# Nanobody substitutions against a Rhodobacterales DUF1508 domain-containing protein

The target is a DUF1508 domain-containing protein from Rhodobacterales.

Target sequence: MTKTPIYKFRLGLITATIWENDNFYSVDMTRSYKNSEGQWQNTTSYSHADLLNLAKCAERAENWIARKSNVS

Starting nanobody, numbered sequentially along its chain: QVQLVESGGGLVQAGGSLRLSCAASGFTFEIIGMHWYRQAPGKEREWVAAIATDTGITHYADSVKGRFTISRDNAKNTVYLQMNSLKPEDTAVYYCNVQVMIDEDYTEKYWGQGTQVTVSA

The two are predicted to dock like this:
Amino acid sequence: MTKTPIYKFRLGLITATIWENDNFYSVDMTRSYKNSEGQWQNTTSYSHADLLNLAKCAERAENWIARKSNVS
Amino acid sequence: QVQLVESGGGLVQAGGSLRLSCAASGFTFEIIGMHWYRQAPGKEREWVAAIATDTGITHYADSVKGRFTISRDNAKNTVYLQMNSLKPEDTAVYYCNVQVMIDEDYTEKYWGQGTQVTVSA
């Protein structure tokens, strides 16, 4: 079984990555933040300010996957 | 000019460790994923591990989970494979592979030349 990143996009601090699996797509979505040392990190804990961007990322990812599934 | 340079392979006894490196240079489009694959003599090439280059999220083949760790150094545009508790069945040529996002419809793949890992009993 292979897992391959095939598309990535960002809205605000939310990054979505679409992974191509053998016979399906999966999506991860993470929020970027700076740690106490000033280094950028990623988390799956979302602040109130990021929730609408998270929702938009999910919608955009679904649209991308739907479009690609109709081509295959 | 695009380059993938693999290093770190060699001969090691079972139970030992090796660290593979793959340095990417010359890419003008964004690398969004980096992988290790391997191919043993007489077998098909198999996927080993992947890392999403922006977020650092990783995935592993079941045969290497808990023993291998993929990581990336963003400043060096380099991916690593730390291989611990090596077994003779890990013997293979290990290939670096990167996914380059051209646009929302097209992702290109590039392969390295491979580095031999040999694990003796």

All structures and binding effects here are predictions from computer-modelled interfaces, and none has been measured.

## Across the CDR loops

Round 1. The binder's Y106, in CDR3, has no stable contact with the target. Is the nanobody a worse binder after Y106→S?

Prediction: Yes, it binds worse, so tyrosine stays. Serine only grazes target Y7. Nearby contacts reshuffle: some form, while the binder's A50, Q99 and M101 lose touch with target W19, T4 and K8, respectively. The tyrosine may help shape the loop.

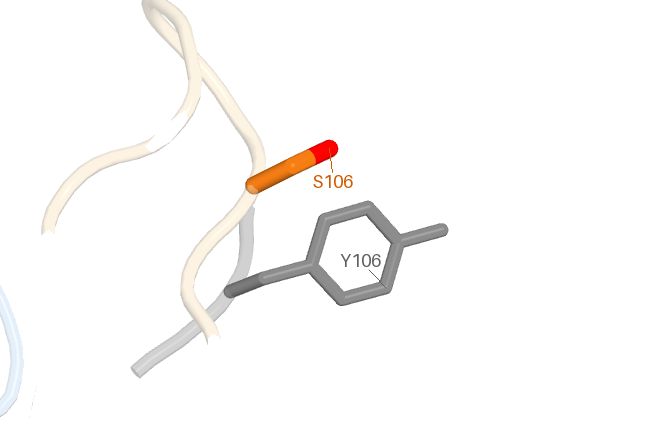
Y106→S, with no target residue close enough to draw; close-ups show old side chains in gray, new ones in orange and target residues in blue. Here and below, any dashes link polar atoms that lie close in one sampled model; a bond that most other predictions lack is treated as absent in the text.

Round 2. The binder's D54, in CDR2, forms salt bridges with target K8 and R10. Would D54→G count as affinity maturation?

Prediction: Yes, affinity improves, and G54 is carried forward. Glycine gives up the salt bridges and only brushes the target. The binder's T107 loses a hydrogen bond, but its E30 settles against target K8, A52 reaches target T17, and T55 hydrogen-bonds to target D28. A more flexible loop may seat these neighbours better.

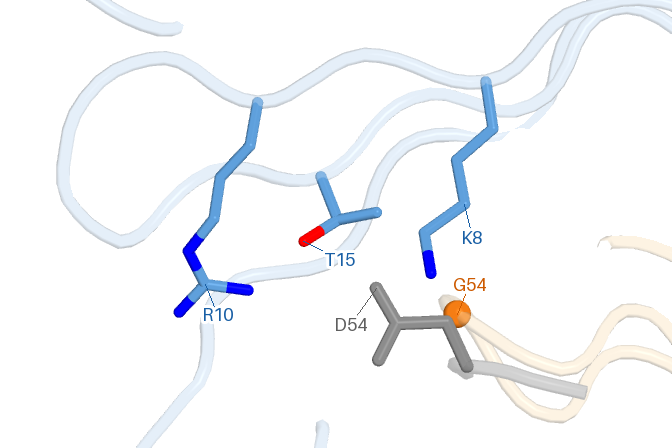
D54→G with target K8, R10 and T15.

Round 3. The binder's I32, in CDR1, lies along target P5, I6, Y7 and K8, and its A50, in CDR2, rests on target W19. Is I32→V with A50→V a help, a hindrance or neither?

Prediction: A major hindrance, and the pair is dropped. No reliable binding arrangement emerges. One substitution trims a nonpolar contact and the other adds bulk beside a tryptophan, but this round cannot separate their effects.

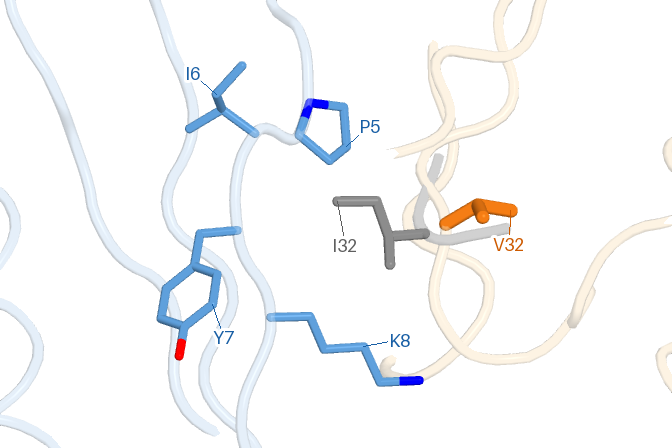
I32→V with target P5, I6, Y7 and K8, the variant overlaid on the earlier design's pose.

Round 4. In the binder's CDR3, Q99 touches target T4, while D103 has no lasting contact. Would a variant with Q99→N and D103→N lose grip?

Prediction: No, its grip tightens, and both substitutions join G54 in the best design so far. The shorter amide of N99 hydrogen-bonds to the backbone of target P5. N103 still makes no stable contact, and binder T55 loses target D28. The new bond is a plausible cause, but removing the charge at 103 could also contribute.

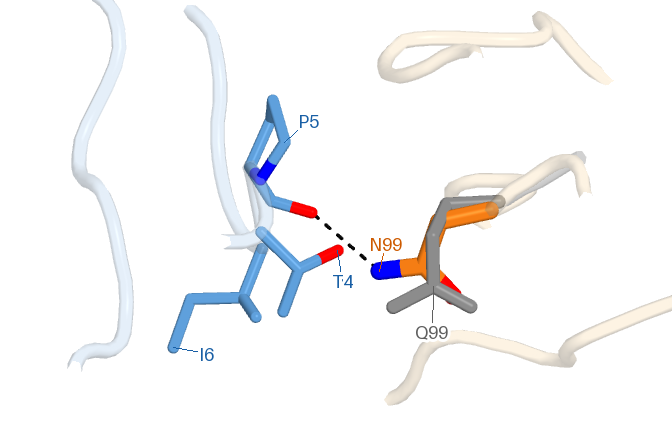
Q99→N with target T4, P5 and I6.

## Around the target's first strand and W19

Round 5. The binder's I32 covers target P5 through K8, and its I57, in CDR2, leans on target D28. Does I32→P with I57→V bind worse than the best design so far?

Prediction: Yes, it binds worse, and neither is kept. Proline touches the same stretch, while V57 moves to target W19. Binder T53 gains a hydrogen bond to target K8, and binder H35 loses one to target T4. Either substitution could be responsible.

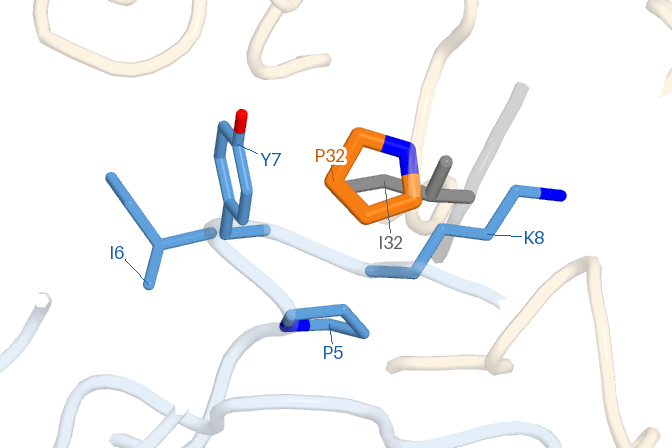
I32→P with target P5, I6, Y7 and K8.

Round 6. The binder's A50 sits against the ring of target W19. Would A50→P mature affinity?

Prediction: No, it erodes affinity, so alanine stays. Proline still touches W19, and the contacts do not explain the loss. Its rigid ring and missing backbone NH may suit this part of the nanobody poorly.

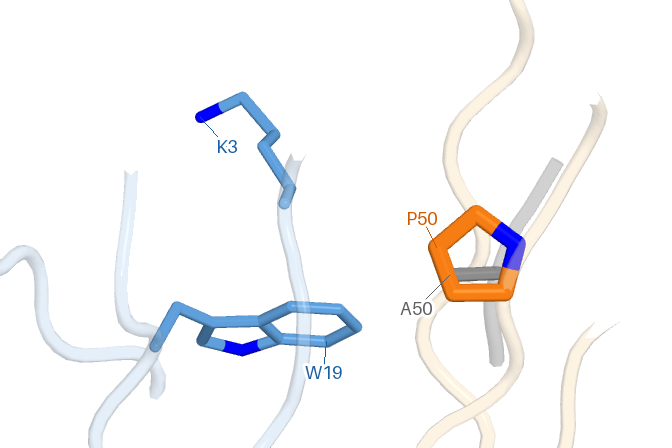
A50→P with target K3 and W19.

Round 7. The binder's A52, in CDR2, nestles against target T17 and W19, and its M101, in CDR3, lies on target Y7 and K8. What is the verdict on A52→D with M101→Q?

Prediction: A large hindrance, and both are discarded. The binder shifts, and neither new residue holds a contact. Binder E30 loses its salt bridge to target K8, and binder T55 leaves target T15 and T30. Polar groups probably fit poorly against these aromatic surfaces, though each substitution's share is unknown.

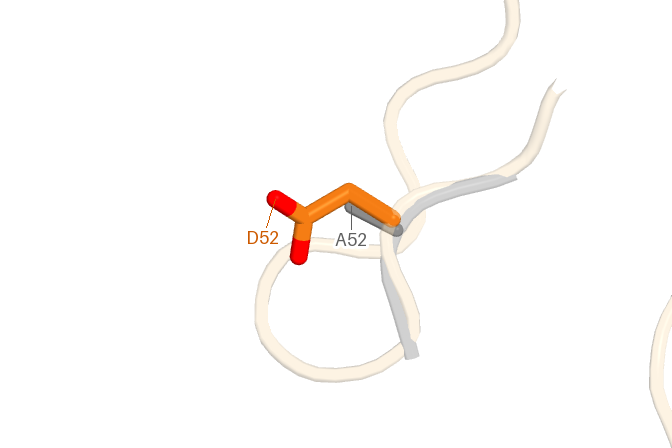
A52→D, with the old binder overlaid on the new pose and no target residue close enough to draw.

Round 8. The binder's G33, in CDR1, just brushes target P5, and its A52 meets target T17 and W19. Would G33→Y with A52→P loosen the grip?

Prediction: Yes, severely, and the pair is dropped. The model cannot place the binder with confidence. Tyrosine may crowd the target's strand, or proline may distort CDR2.

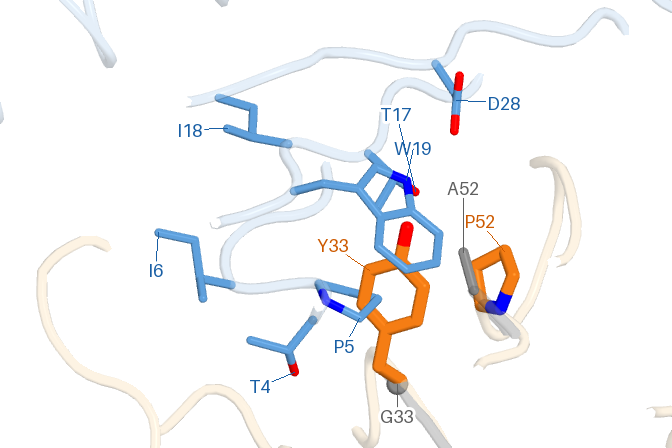
G33→Y and A52→P overlaid on the earlier design's pose, with target residues including P5, T17 and W19.

Round 9. The binder's A52 offers only a methyl group to target T17 and W19. Is the nanobody a worse binder after A52→R alone?

Prediction: Yes, far worse, with no dependable complex, so alanine stays. Together with the aspartate and proline variants, this suggests a snug site that wants a small, uncharged side chain on an undistorted backbone.

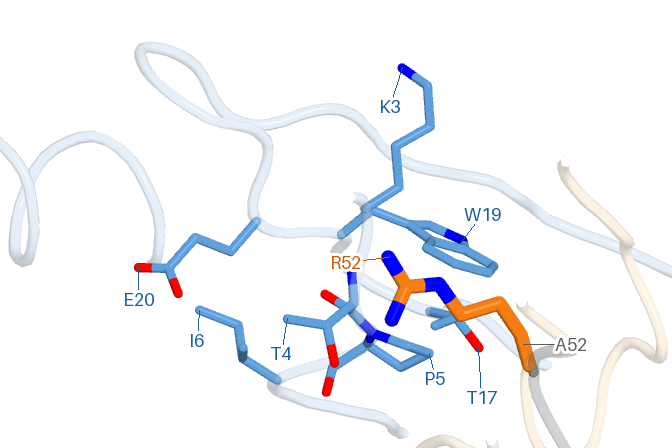
A52→R overlaid on the earlier design's pose, with target residues including K3, T17 and W19.

Round 10. The binder's I32 spans target P5 through K8. Would I32→V by itself be an affinity-maturing substitution?

Prediction: No, affinity falls sharply, no convincing pose is found, and isoleucine stays. This substitution is enough to account for round 3, leaving the effect of A50→V unknown. Valine is just one carbon smaller, yet the proline variant holds its pose, so shape may matter more than size alone.

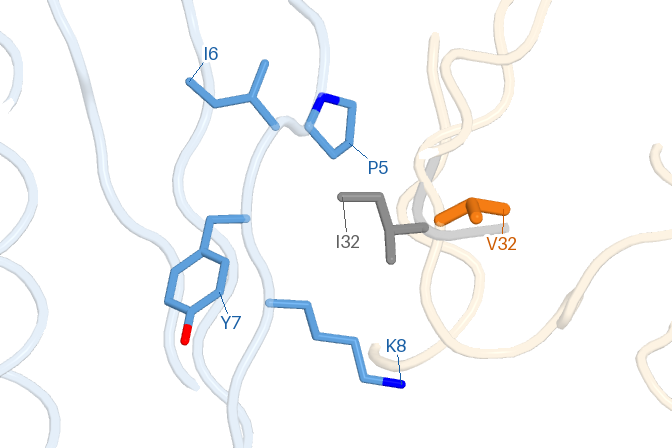
I32→V overlaid on the earlier design's pose, with target P5, I6, Y7 and K8.

Round 11. The binder's G33 lightly touches target P5, and its I57 rests against target D28. Does G33→R with I57→T help, hinder or do neither?

Prediction: It hinders greatly, and neither is kept. The binding mode becomes uncertain. Arginine may lack room beside P5, while threonine offers less nonpolar surface than isoleucine. Either could matter.

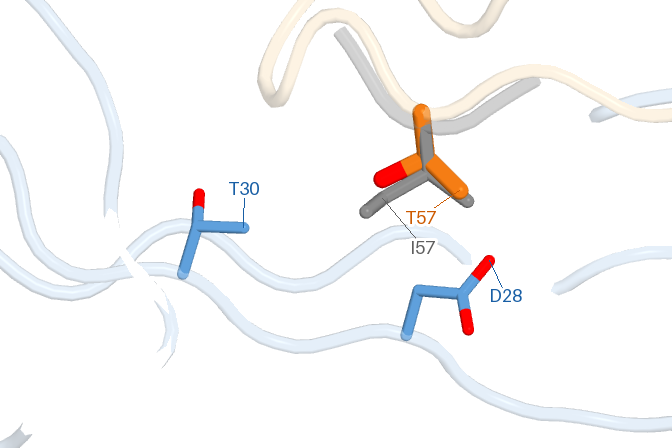
I57→T overlaid on the earlier design's pose, with target D28 and T30.

Round 12. The binder's I32 presents a branched hydrocarbon to target P5, I6, Y7 and K8. Would the I32→K variant lose grip?

Prediction: Yes, its grip loosens drastically, with no trustworthy pose, and isoleucine stays. Lysine probably misses the required shape and brings positive charge to a largely nonpolar patch beside target K8.

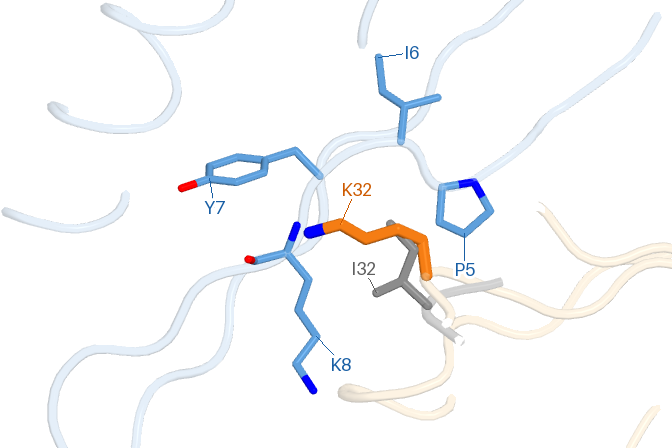
I32→K overlaid on the earlier design's pose, with target P5, I6, Y7 and K8.

## Loop contacts with the target's strands and helix

Round 13. The binder's G54 skims target K8, T15 and N42. Does restoring aspartate with G54→D give a worse binder than the best design so far?

Prediction: No, it binds about the same, and glycine is retained. The salt bridges to target K8 and R10 return, while binder T55 loses target T30. These effects may offset each other. Glycine's advantage in round 2 is not seen with N99 and N103 present, so it may depend on context.

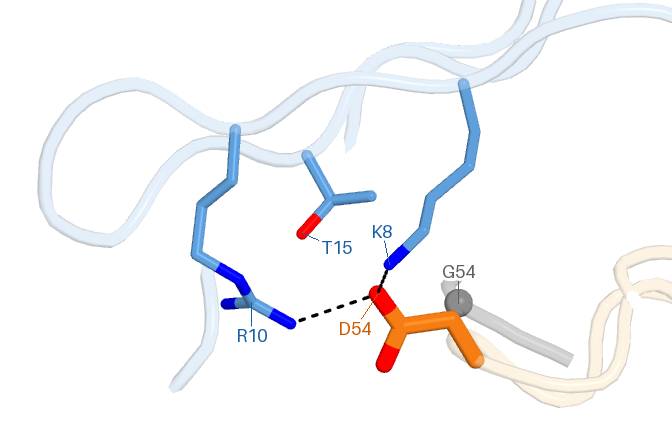
G54→D with target K8, R10 and T15.

Round 14. The binder's G33 grazes target P5, and its N99 hydrogen-bonds to that residue's backbone. Would G33→A with N99→Q mature affinity?

Prediction: No, it erodes affinity heavily, leaving no reliable pose, and both are discarded. Earlier designs hold their pose with Q99, so suspicion falls on position 33, where even a methyl group may be too much. G33→A is not tested alone, however.

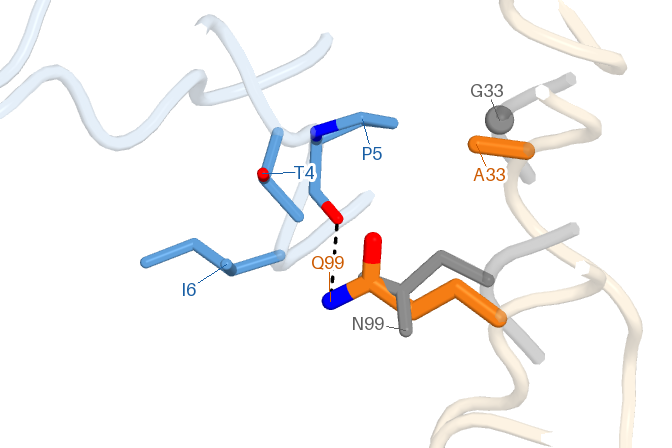
N99→Q and G33→A with target T4, P5 and I6.

Round 15. The binder's T55, in CDR2, fits against target T15 and T30 and makes a backbone hydrogen bond with target N42. Is T55→L a help, a hindrance or neither?

Prediction: A serious hindrance, so threonine stays. The model settles on no credible complex. Leucine is larger and has no hydroxyl, which probably suits this close, polar setting poorly.

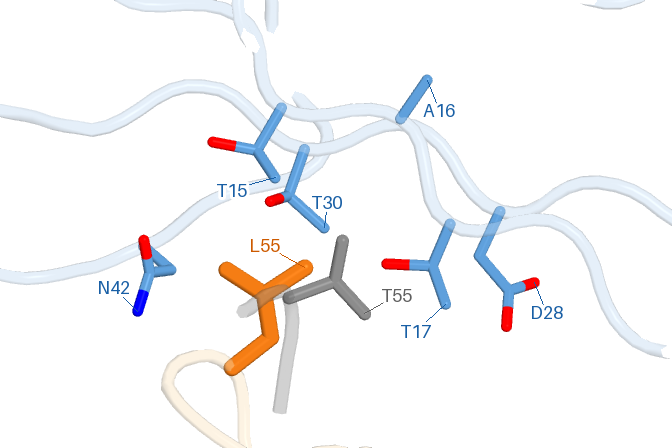
T55→L with target residues including T15, D28, T30 and N42.

Round 16. The binder's I32 lies along target P5 through K8. Its E104, in CDR3, touches target Y7 and reaches the helix, with a backbone hydrogen bond to target W64 and a salt bridge to target R67. Would I32→Y with E104→D lose grip?

Prediction: Yes, by a wide margin, and the pair is dropped. The binder's placement becomes unreliable. Tyrosine may be too bulky and aspartate too short. Given the sensitivity of position 32, this says little about E104→D itself.

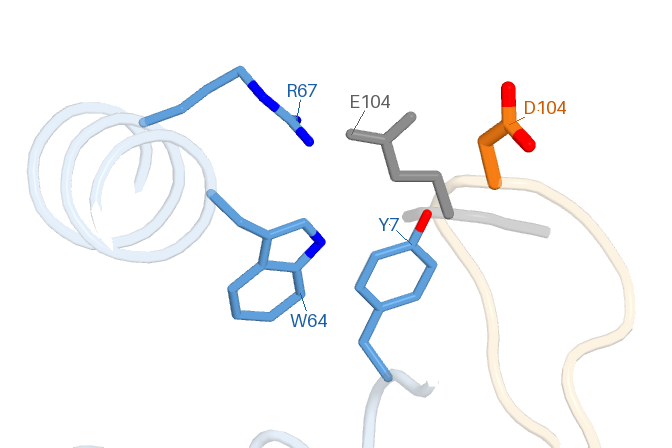
E104→D overlaid on the earlier design's pose, with target Y7, W64 and R67.

Round 17. The binder's G54 makes only glancing contact with target K8, T15 and N42. Is the nanobody a worse binder after G54→L?

Prediction: Yes, it binds worse, so glycine stays. Leucine presses against target K8 and T15, but binder T55 loses target T30. Aspartate causes the same loss, and may compensate through salt bridges that leucine cannot form.

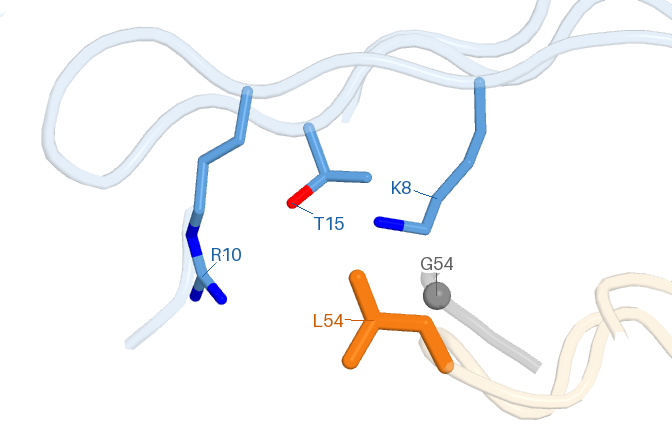
G54→L with target K8, R10 and T15.

## The whole interface

The best design overall carries D54→G, Q99→N and D103→N. It is predicted to bind far better than the starting nanobody, through a confidently modelled interface.

Final sequence: QVQLVESGGGLVQAGGSLRLSCAASGFTFEIIGMHWYRQAPGKEREWVAAIATGTGITHYADSVKGRFTISRDNAKNTVYLQMNSLKPEDTAVYYCNVNVMINEDYTEKYWGQGTQVTVSA

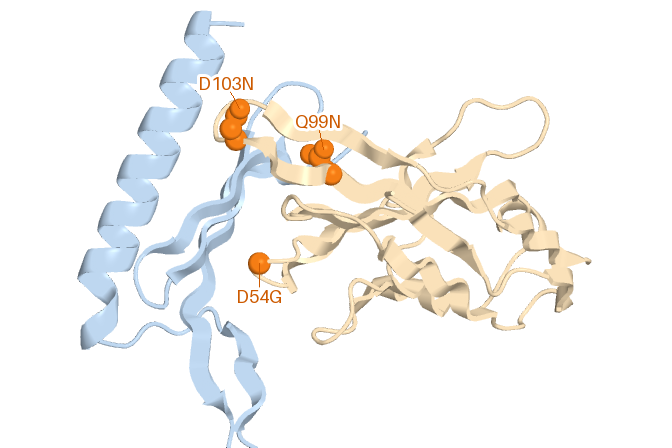
The whole final complex, with the target in pale blue, the binder in pale orange and side chains that differ from the start as orange spheres.

Along the target's first strand, the predictions favor isoleucine at binder position 32, with glycine beside it at 33, although 33 is only varied in pairs. They favor binder N99, which bonds to the backbone of target P5, in combination with N103. The binder's nonpolar M101 covers target Y7 and K8, and its acidic E30 pairs with K8.

Around target W19, the predictions favor small alanines at binder positions 50 and 52. The compact, polar binder T55 suits target T15 and T30, and binder I57 rests on target D28. Binder position 54 takes glycine or aspartate about equally well in the final background.

On the target's helix, R67 and K68 meet the binder's acidic E104 and D105, while binder W47, H35 and H59 contact the target's N-terminal residues. None of these binder residues is tested alone, so their value is inferred from contacts.

The predictions argue against valine or lysine at binder position 32, proline at 50, arginine at 52 and leucine at 54 or 55. They also favor tyrosine over serine at 106, despite its lack of stable target contact.